The target is the transposase domain (DUF772) from Bordetella ansorpii.

Target sequence: MGRGKKRAGRPDDRAQGASIDLCKRRFSTRELNRHLGALLLLATKQPVLIDRYGQPYVWLVSHDTWVETGVTVDDYVSGRHPLVAVAATVDPIIDQHSTFLRNLKVRHRLQIPPGALLRALMLQALYSVPTEGALYDQIGSDMAFRRFVGLGIKERLWDLSRLTREMRVMLRSHHAVLVLQLLLRSAAPVAQRPENGLNLNGALVRAWMMRHREFDLSMPAREWLPGMV

Starting minibinder sequence: GSILFILQVNGKVFSEEVPASKEALMKAARKAVEVFKDSLSEEEKKEILDFAEKYAGYKMASLWTPNFTVQFAVDDDD

Co-folded model of the target and the binder:
Amino acid sequence: MGRGKKRAGRPDDRAQGASIDLCKRRFSTRELNRHLGALLLLATKQPVLIDRYGQPYVWLVSHDTWVETGVTVDDYVSGRHPLVAVAATVDPIIDQHSTFLRNLKVRHRLQIPPGALLRALMLQALYSVPTEGALYDQIGSDMAFRRFVGLGIKERLWDLSRLTREMRVMLRSHHAVLVLQLLLRSAAPVAQRPENGLNLNGALVRAWMMRHREFDLSMPAREWLPGMV
Amino acid sequence: GSILFILQVNGKVFSEEVPASKEALMKAARKAVEVFKDSLSEEEKKEILDFAEKYAGYKMASLWTPNFTVQFAVDDDD
């Protein structure tokens, strides 16, 4: 069954029982909209080309085909992205603490690399991500977030419950929080440059640090956080 | 437990994990000051050492200045 120009241009064809020829491998955006489920199922079997205005526009490919490509997150992240500049500051500091972080991973039986957990916390603070669920979803789908935490394009995203629990383990550790403060202090000037346009969420960071003050009530809050103002 | 000690001067970082004692903390602080001896004034060196001595025994303390950041935390029993 081929499609006619008339059927492609009619929004009411669904109401009239129109069908689509799944033997062809190129479809318009209108055909995609009207037959989404059928075209997604076809894409599990072979790549499907979607045309826009008669020109190649996007491919629908299966998950397995996507995984087999040689594409990396760096193919989709501009070198001018703010997180690229922030990572250049963060990476040496995390490398310097690698032995400590390895010991922390063993001590708390962490499944997620502690460096990735620190970077996830930084993303939450730099982008004011409102919930752990929203952060999780953005790490999974945003190539710049993926790159920043060190998760490859083909790597399976961690479980939400595991990410949430292990981020909280990091926030309860005095040593981990100390390293997190160092990272945020070092990264904030770079992130806040006009060309990068990020703004550190000071209220969130202060809330994290106030939890640690419950272990040492003898110090005034102002003396603990002078550089974060 | 143990102490994680950090001194940052002009973006450069000294970091050391040491036993949880005043003696070990002060030794780490003196090492850190020596590493940055050419980047710190005598007043700044004294300020770092005085900070470590004053807050020895605390679980976590930080002193942030425009020229340096010195901080430490004692590991939890857990």

All structures and binding effects described here are computed predictions, and none has been measured.

Each variant is built on the best design so far, called the reference, and compared with it. S15Q changes a serine in strand 2 of the starting binder that lies against target H97 and hydrogen-bonds to it. The change likely disfavors complex formation by a large margin and is dropped. The variant cannot be placed reliably on the target, so its contacts are unknown. Glutamine may be too long for a site that a small hydroxyl already reaches.

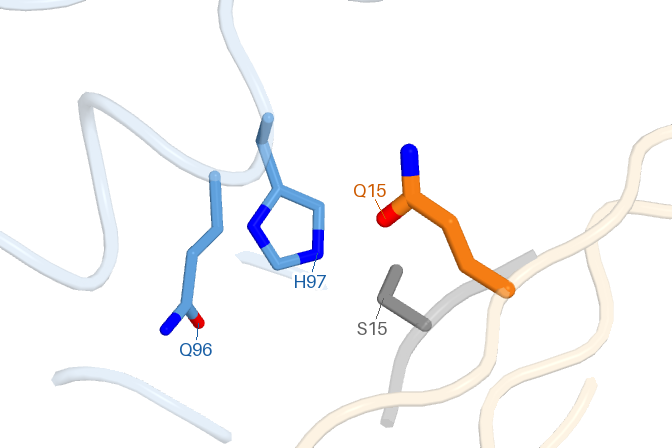
S15Q is shown with target Q96 and H97, with the old side chain in gray, the new one in orange and target residues in blue. These views use one predicted model apiece and draw its polar contacts as dashes; the description keeps to bonds found in a majority of the models.

D75Y replaces a strand 4 aspartate that forms a salt bridge with target R107 and meets target H175 through packing and a backbone hydrogen bond. Basically, D75Y pushes predicted binding downward, so D75 stays. The modeled arrangement is too uncertain to interpret, but losing the negative charge opposite R107, adding a bulky ring, or both could be responsible.

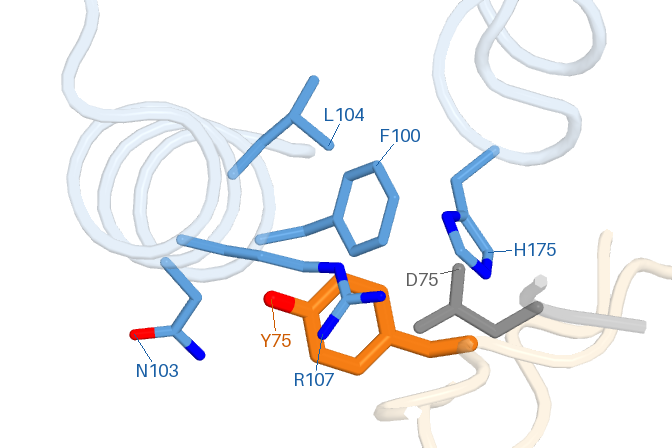
D75Y is shown with target F100, N103, L104, R107 and H175.

A73S adds a hydroxyl to a strand 4 alanine that rests on target H174 and L178 and has a backbone hydrogen bond to H175. When A73S is modeled, the complex is stabilized, and this variant becomes the reference. S73 packs against all three residues and hydrogen-bonds to H175. Binder S2 also gains a hydrogen bond to H175, while binder L4 loses its backbone bond to it. Serine probably suits the site because it offers the histidine a polar partner with little added bulk.

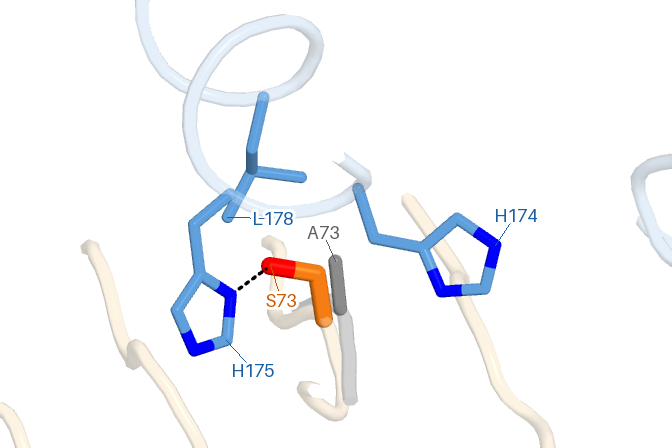
A73S is shown with target H174, H175 and L178.

S62E puts a negative charge in strand 3, where the serine only grazes target M219. Against the reference, the prediction comes out worse, and the change is discarded. E62 makes a new hydrogen bond to target Q181, so the contacts alone do not explain the decline. One possibility is that the bond does not repay the cost of drawing a carboxylate partly out of water.

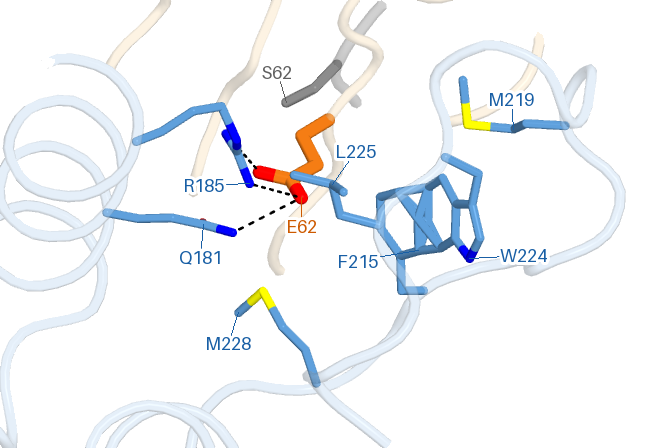
S62E is shown with target Q181, R185, F215, M219, W224, L225 and M228.

S62Y replaces the same serine, and its faint contact with target M219, with an aromatic residue. Compared with the reference, its predicted binding is judged equivalent, so S62 stays. Y62 lies against target W224. Binder M60 and W64 gain contacts with target H174 and Q181, respectively, and binder Q71 hydrogen-bonds to the backbone of target L178. These additions bring no clear benefit, but they suggest that size alone is not the trouble with glutamate.

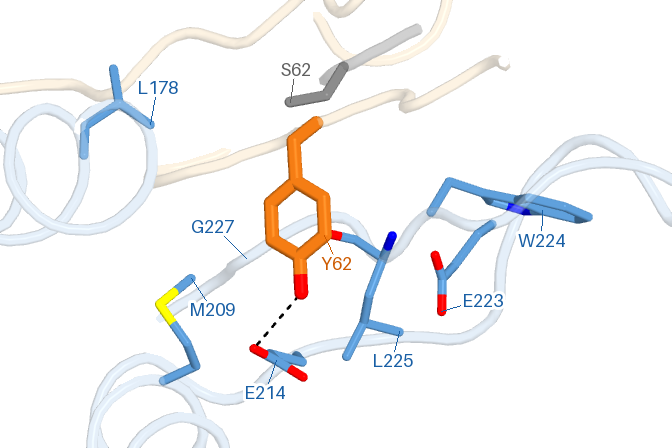
S62Y is shown with target L178, M209, E214, E223, W224, L225 and G227.

Q71G removes a strand 4 side chain that rests on target L178. Swapping in Q71G is expected to make the design a stronger binder, and it joins A73S in the reference. G71 hardly reaches L178, but binder V13 now contacts target I93 and binder S62 hydrogen-bonds to target Q181. Removing a long polar side chain beside a hydrophobic leucine may let the surrounding strands settle more comfortably on the target.

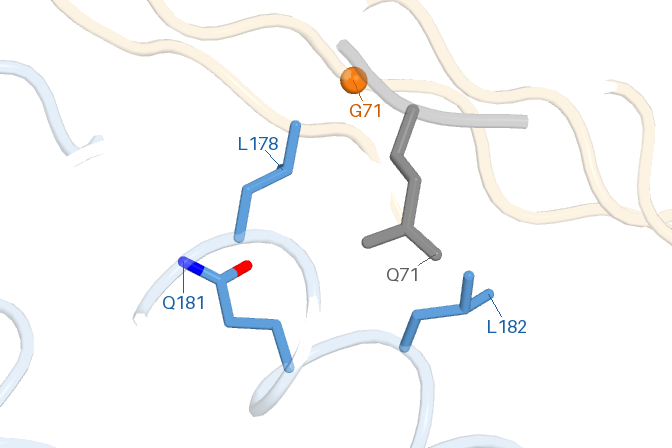
Q71G is shown with target L178, Q181 and L182.

T69F replaces a strand 4 threonine that hydrogen-bonds to target R185. The change likely favors complex formation by a large margin and is carried forward. The binder shifts on the target, F69 lies against target L178, Q181, L182 and R185, and binder W64 gains a hydrogen bond to Q181. These target residues line one face of a helix. Covering its leucines and the nonpolar stretches of the glutamine and arginine is probably worth much more than the threonine's hydrogen bond.

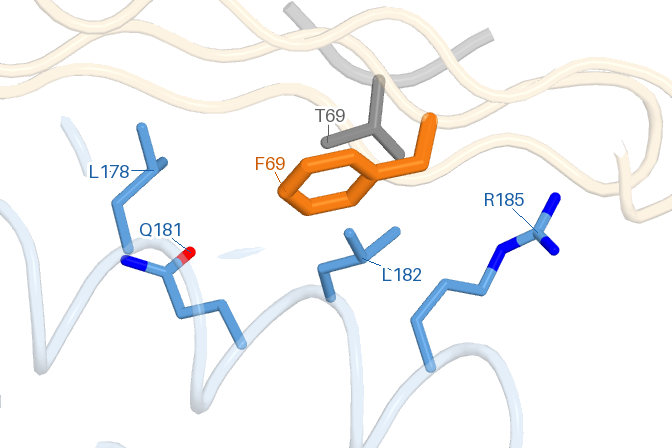
T69F is shown with target L178, Q181, L182 and R185.

P66Q changes a loop proline whose backbone hydrogen-bonds to target R185. In effect, predicted binding moves neither up nor down, and P66 is kept. Q66 makes the same backbone bond, which may be why the side chain matters little. Elsewhere, binder D77 gains contact with target R107, while binder V74 loses its backbone hydrogen bond to target H174.

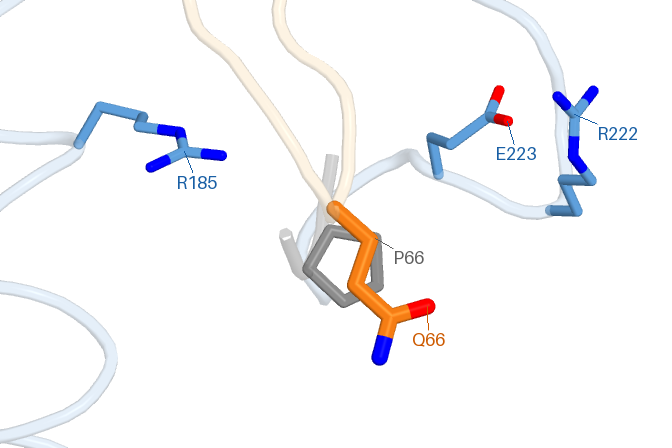
P66Q is shown with target R185, R222 and E223.

Y58K puts a positive charge in place of a loop tyrosine that leans on target E223. When Y58K is modeled, the stability of the complex is essentially unaffected, and the reference stands. K58 contacts target D216 instead, and binder M60 forms a backbone-to-backbone hydrogen bond with D216. Despite the acidic residues nearby, no salt bridge appears, so the change seems to trade one modest loop contact for another.

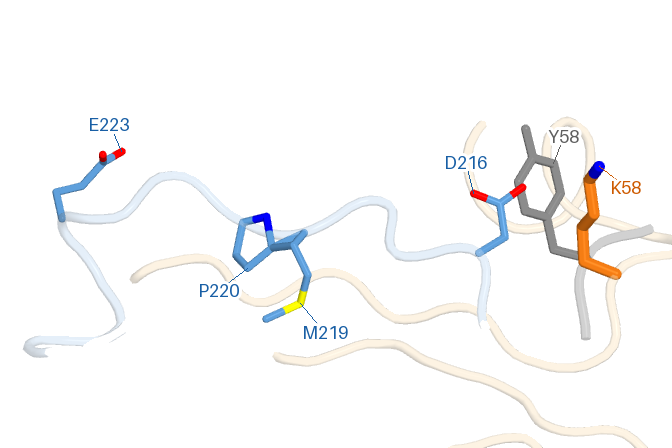
Y58K is shown with target D216, M219, P220 and E223.

Y58V exchanges that tyrosine, still against target E223, for a small branched residue. The computed comparison with the reference comes out even, so Y58 remains. V58 only brushes target E214. Since tyrosine, lysine and valine all fare alike, this side chain probably contributes little to the interface.

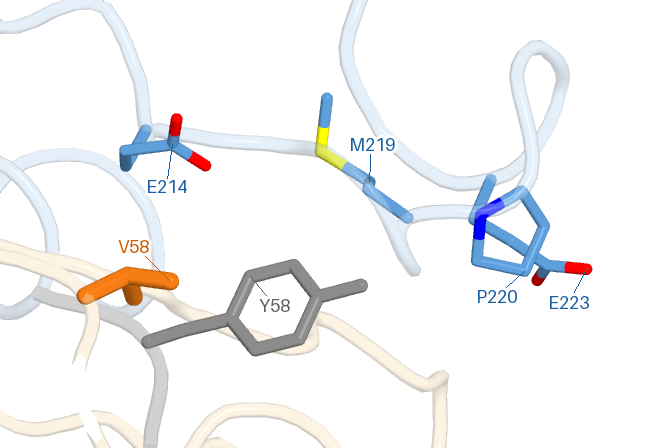
Y58V is shown with target E214, M219, P220 and E223.

K59I replaces the neighboring loop lysine, which touches target H174 and M219. Set beside the reference, the variant is judged about equal in predicted binding and is not adopted. The binder repositions, with I59 against target H174 and F215. Binder M60 also reaches F215, while binder V74 loses its backbone bond to H174. The added hydrophobic contact may simply offset what is lost, and the lysine's charge appears dispensable.

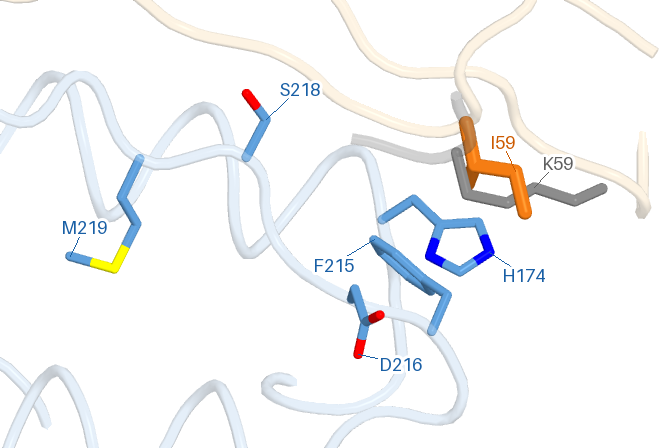
K59I is shown with target H174, F215, D216, S218 and M219.

W64F shrinks a strand 3 tryptophan that hydrogen-bonds to target Q181 and lies across Q181, L184 and R185. Swapping in W64F is predicted to leave an equally good binder, and W64 is retained. In a shifted arrangement, F64 contacts target Q181, R185, W224 and L225. Phenylalanine cannot make the indole's hydrogen bond, but packing against hydrophobic residues of the target's loop plausibly compensates.

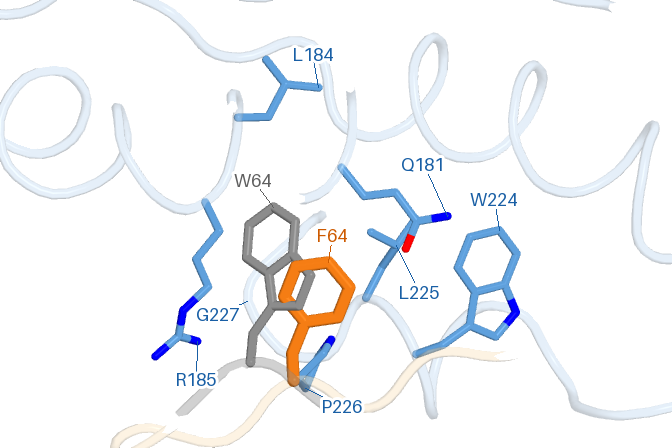
W64F is shown with target Q181, L184, R185, W224, L225, P226 and G227.

D77Q neutralizes a loop aspartate that makes only glancing contact with target R107. Basically, D77Q leaves predicted binding where it is, and the reference is unchanged. Q77 rests against R107, binder K59 gains contact with target L217, and binder D76 hydrogen-bonds to target H174. D77 has no salt bridge to lose, and the reference pairs R107 with binder D78, which may explain why this charge can be spared.

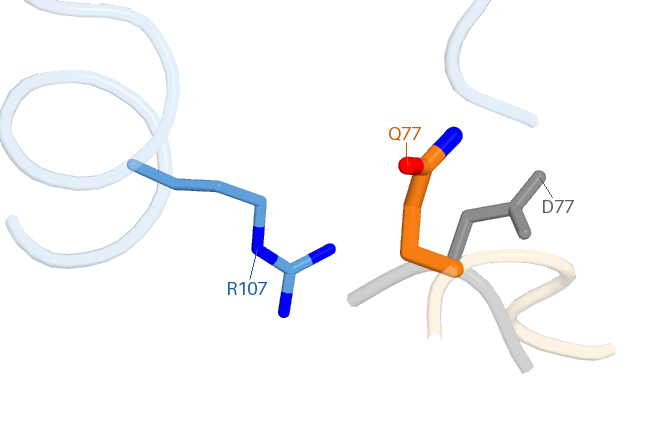
D77Q is shown with target R107.

Q8E adds a charge in strand 1, where the glutamine packs against target L182 and hydrogen-bonds to S186. The change likely leaves complex formation unaffected and is not kept. E8 stays on L182 and forms a salt bridge with target R185 as the binder shifts. Binder L4 and K59 gain contacts with target H97 and F215, respectively, but the backbone bonds from binder P66 to target R185 and from binder V74 to target H174 disappear. The salt bridge seems only to balance the lost hydrogen bonds.

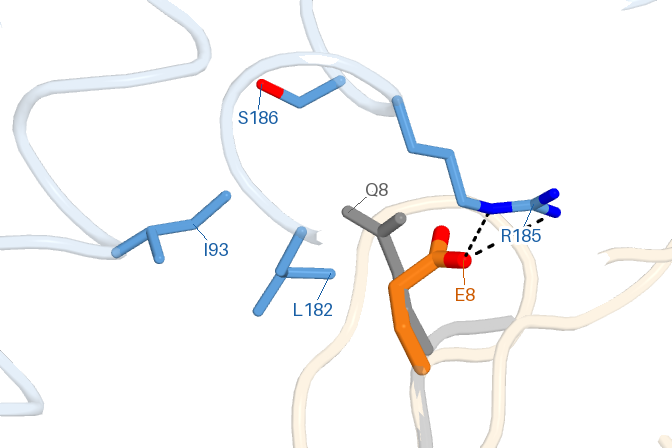
Q8E is shown with target I93, L182, R185 and S186.

F69L puts a smaller hydrophobic residue in place of the strand 4 ring that covers target L178, Q181, L182 and R185. Against the reference, the prediction is about the same, so F69 stays. L69 keeps all of these contacts except L178. Binder Q8 loses its hydrogen bond to target S186 and gains contact with R185, while binder Y58 and M60 reach target D216 and F215, respectively. Taken with the threonine result, this suggests that the position needs hydrophobic bulk, which need not be aromatic.

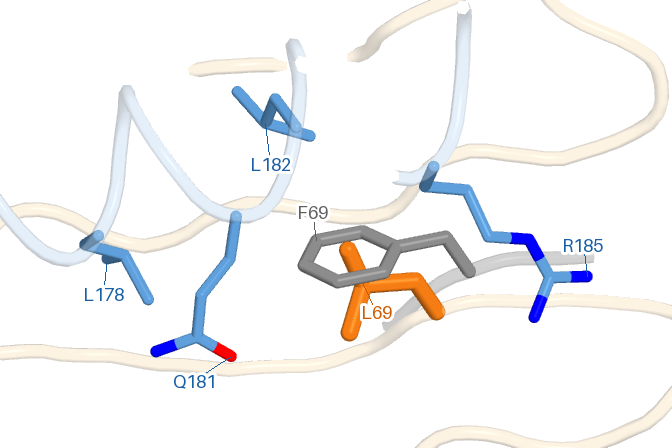
F69L is shown with target L178, Q181, L182 and R185.

M60L changes a strand 3 methionine that sits against target H174, V177 and H212. Its modeled binding is judged equivalent to that of the reference, and M60 is kept. L60 still touches V177 and otherwise contacts target L178 and F215. This patch apparently accommodates either of these similarly sized nonpolar side chains.

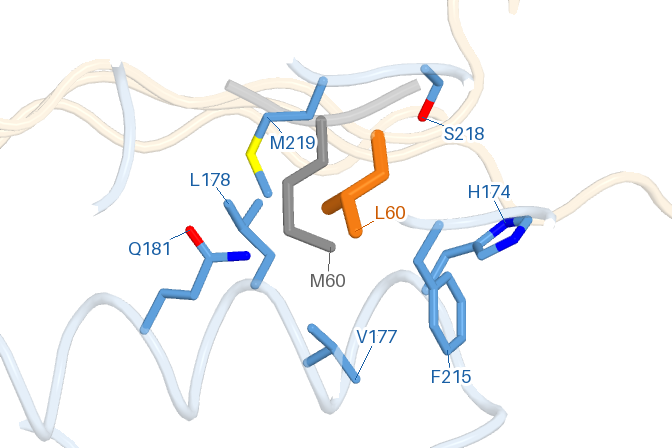
M60L is shown with target H174, V177, L178, Q181, F215, S218 and M219.

The best design overall is A73S+Q71G+T69F. It is predicted to bind far better than the starting minibinder, and its interface is modeled with confidence.

Final sequence: GSILFILQVNGKVFSEEVPASKEALMKAARKAVEVFKDSLSEEEKKEILDFAEKYAGYKMASLWTPNFFVGFSVDDDD

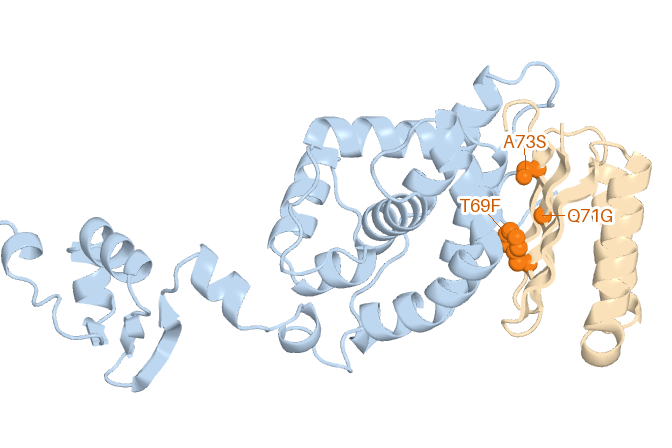
The whole final complex is shown with the target in pale blue, the binder in pale orange and the side chains that differ from the start as orange spheres.

The predictions favor a binder whose strands cover the target helix from H174 to S186, with nonpolar side chains over L178 and L182. Binder L4 and I6 provide part of that cover, and the largest gain comes from a sizable hydrophobic residue at binder position 69, where phenylalanine and leucine do about equally well. Further along that strand, small residues are favored: glycine over glutamine at 71, and serine over alanine at 73, where it can hydrogen-bond to target H175.

Around this core, the predictions favor keeping binder S15 against target H97 and binder D75 beside target H175. The substitutions to avoid in the binder are glutamine at 15 above all, then tyrosine at 75 and glutamate at 62. Binder position 60 accepts methionine or leucine, and position 64 accepts tryptophan or phenylalanine. Position 8 and loop positions 58, 59, 66 and 77 tolerate the alternatives tried without benefiting from them. A new hydrogen bond, salt bridge or loop contact is therefore not enough by itself to improve predicted binding, which responds best to a good fit along the target helix.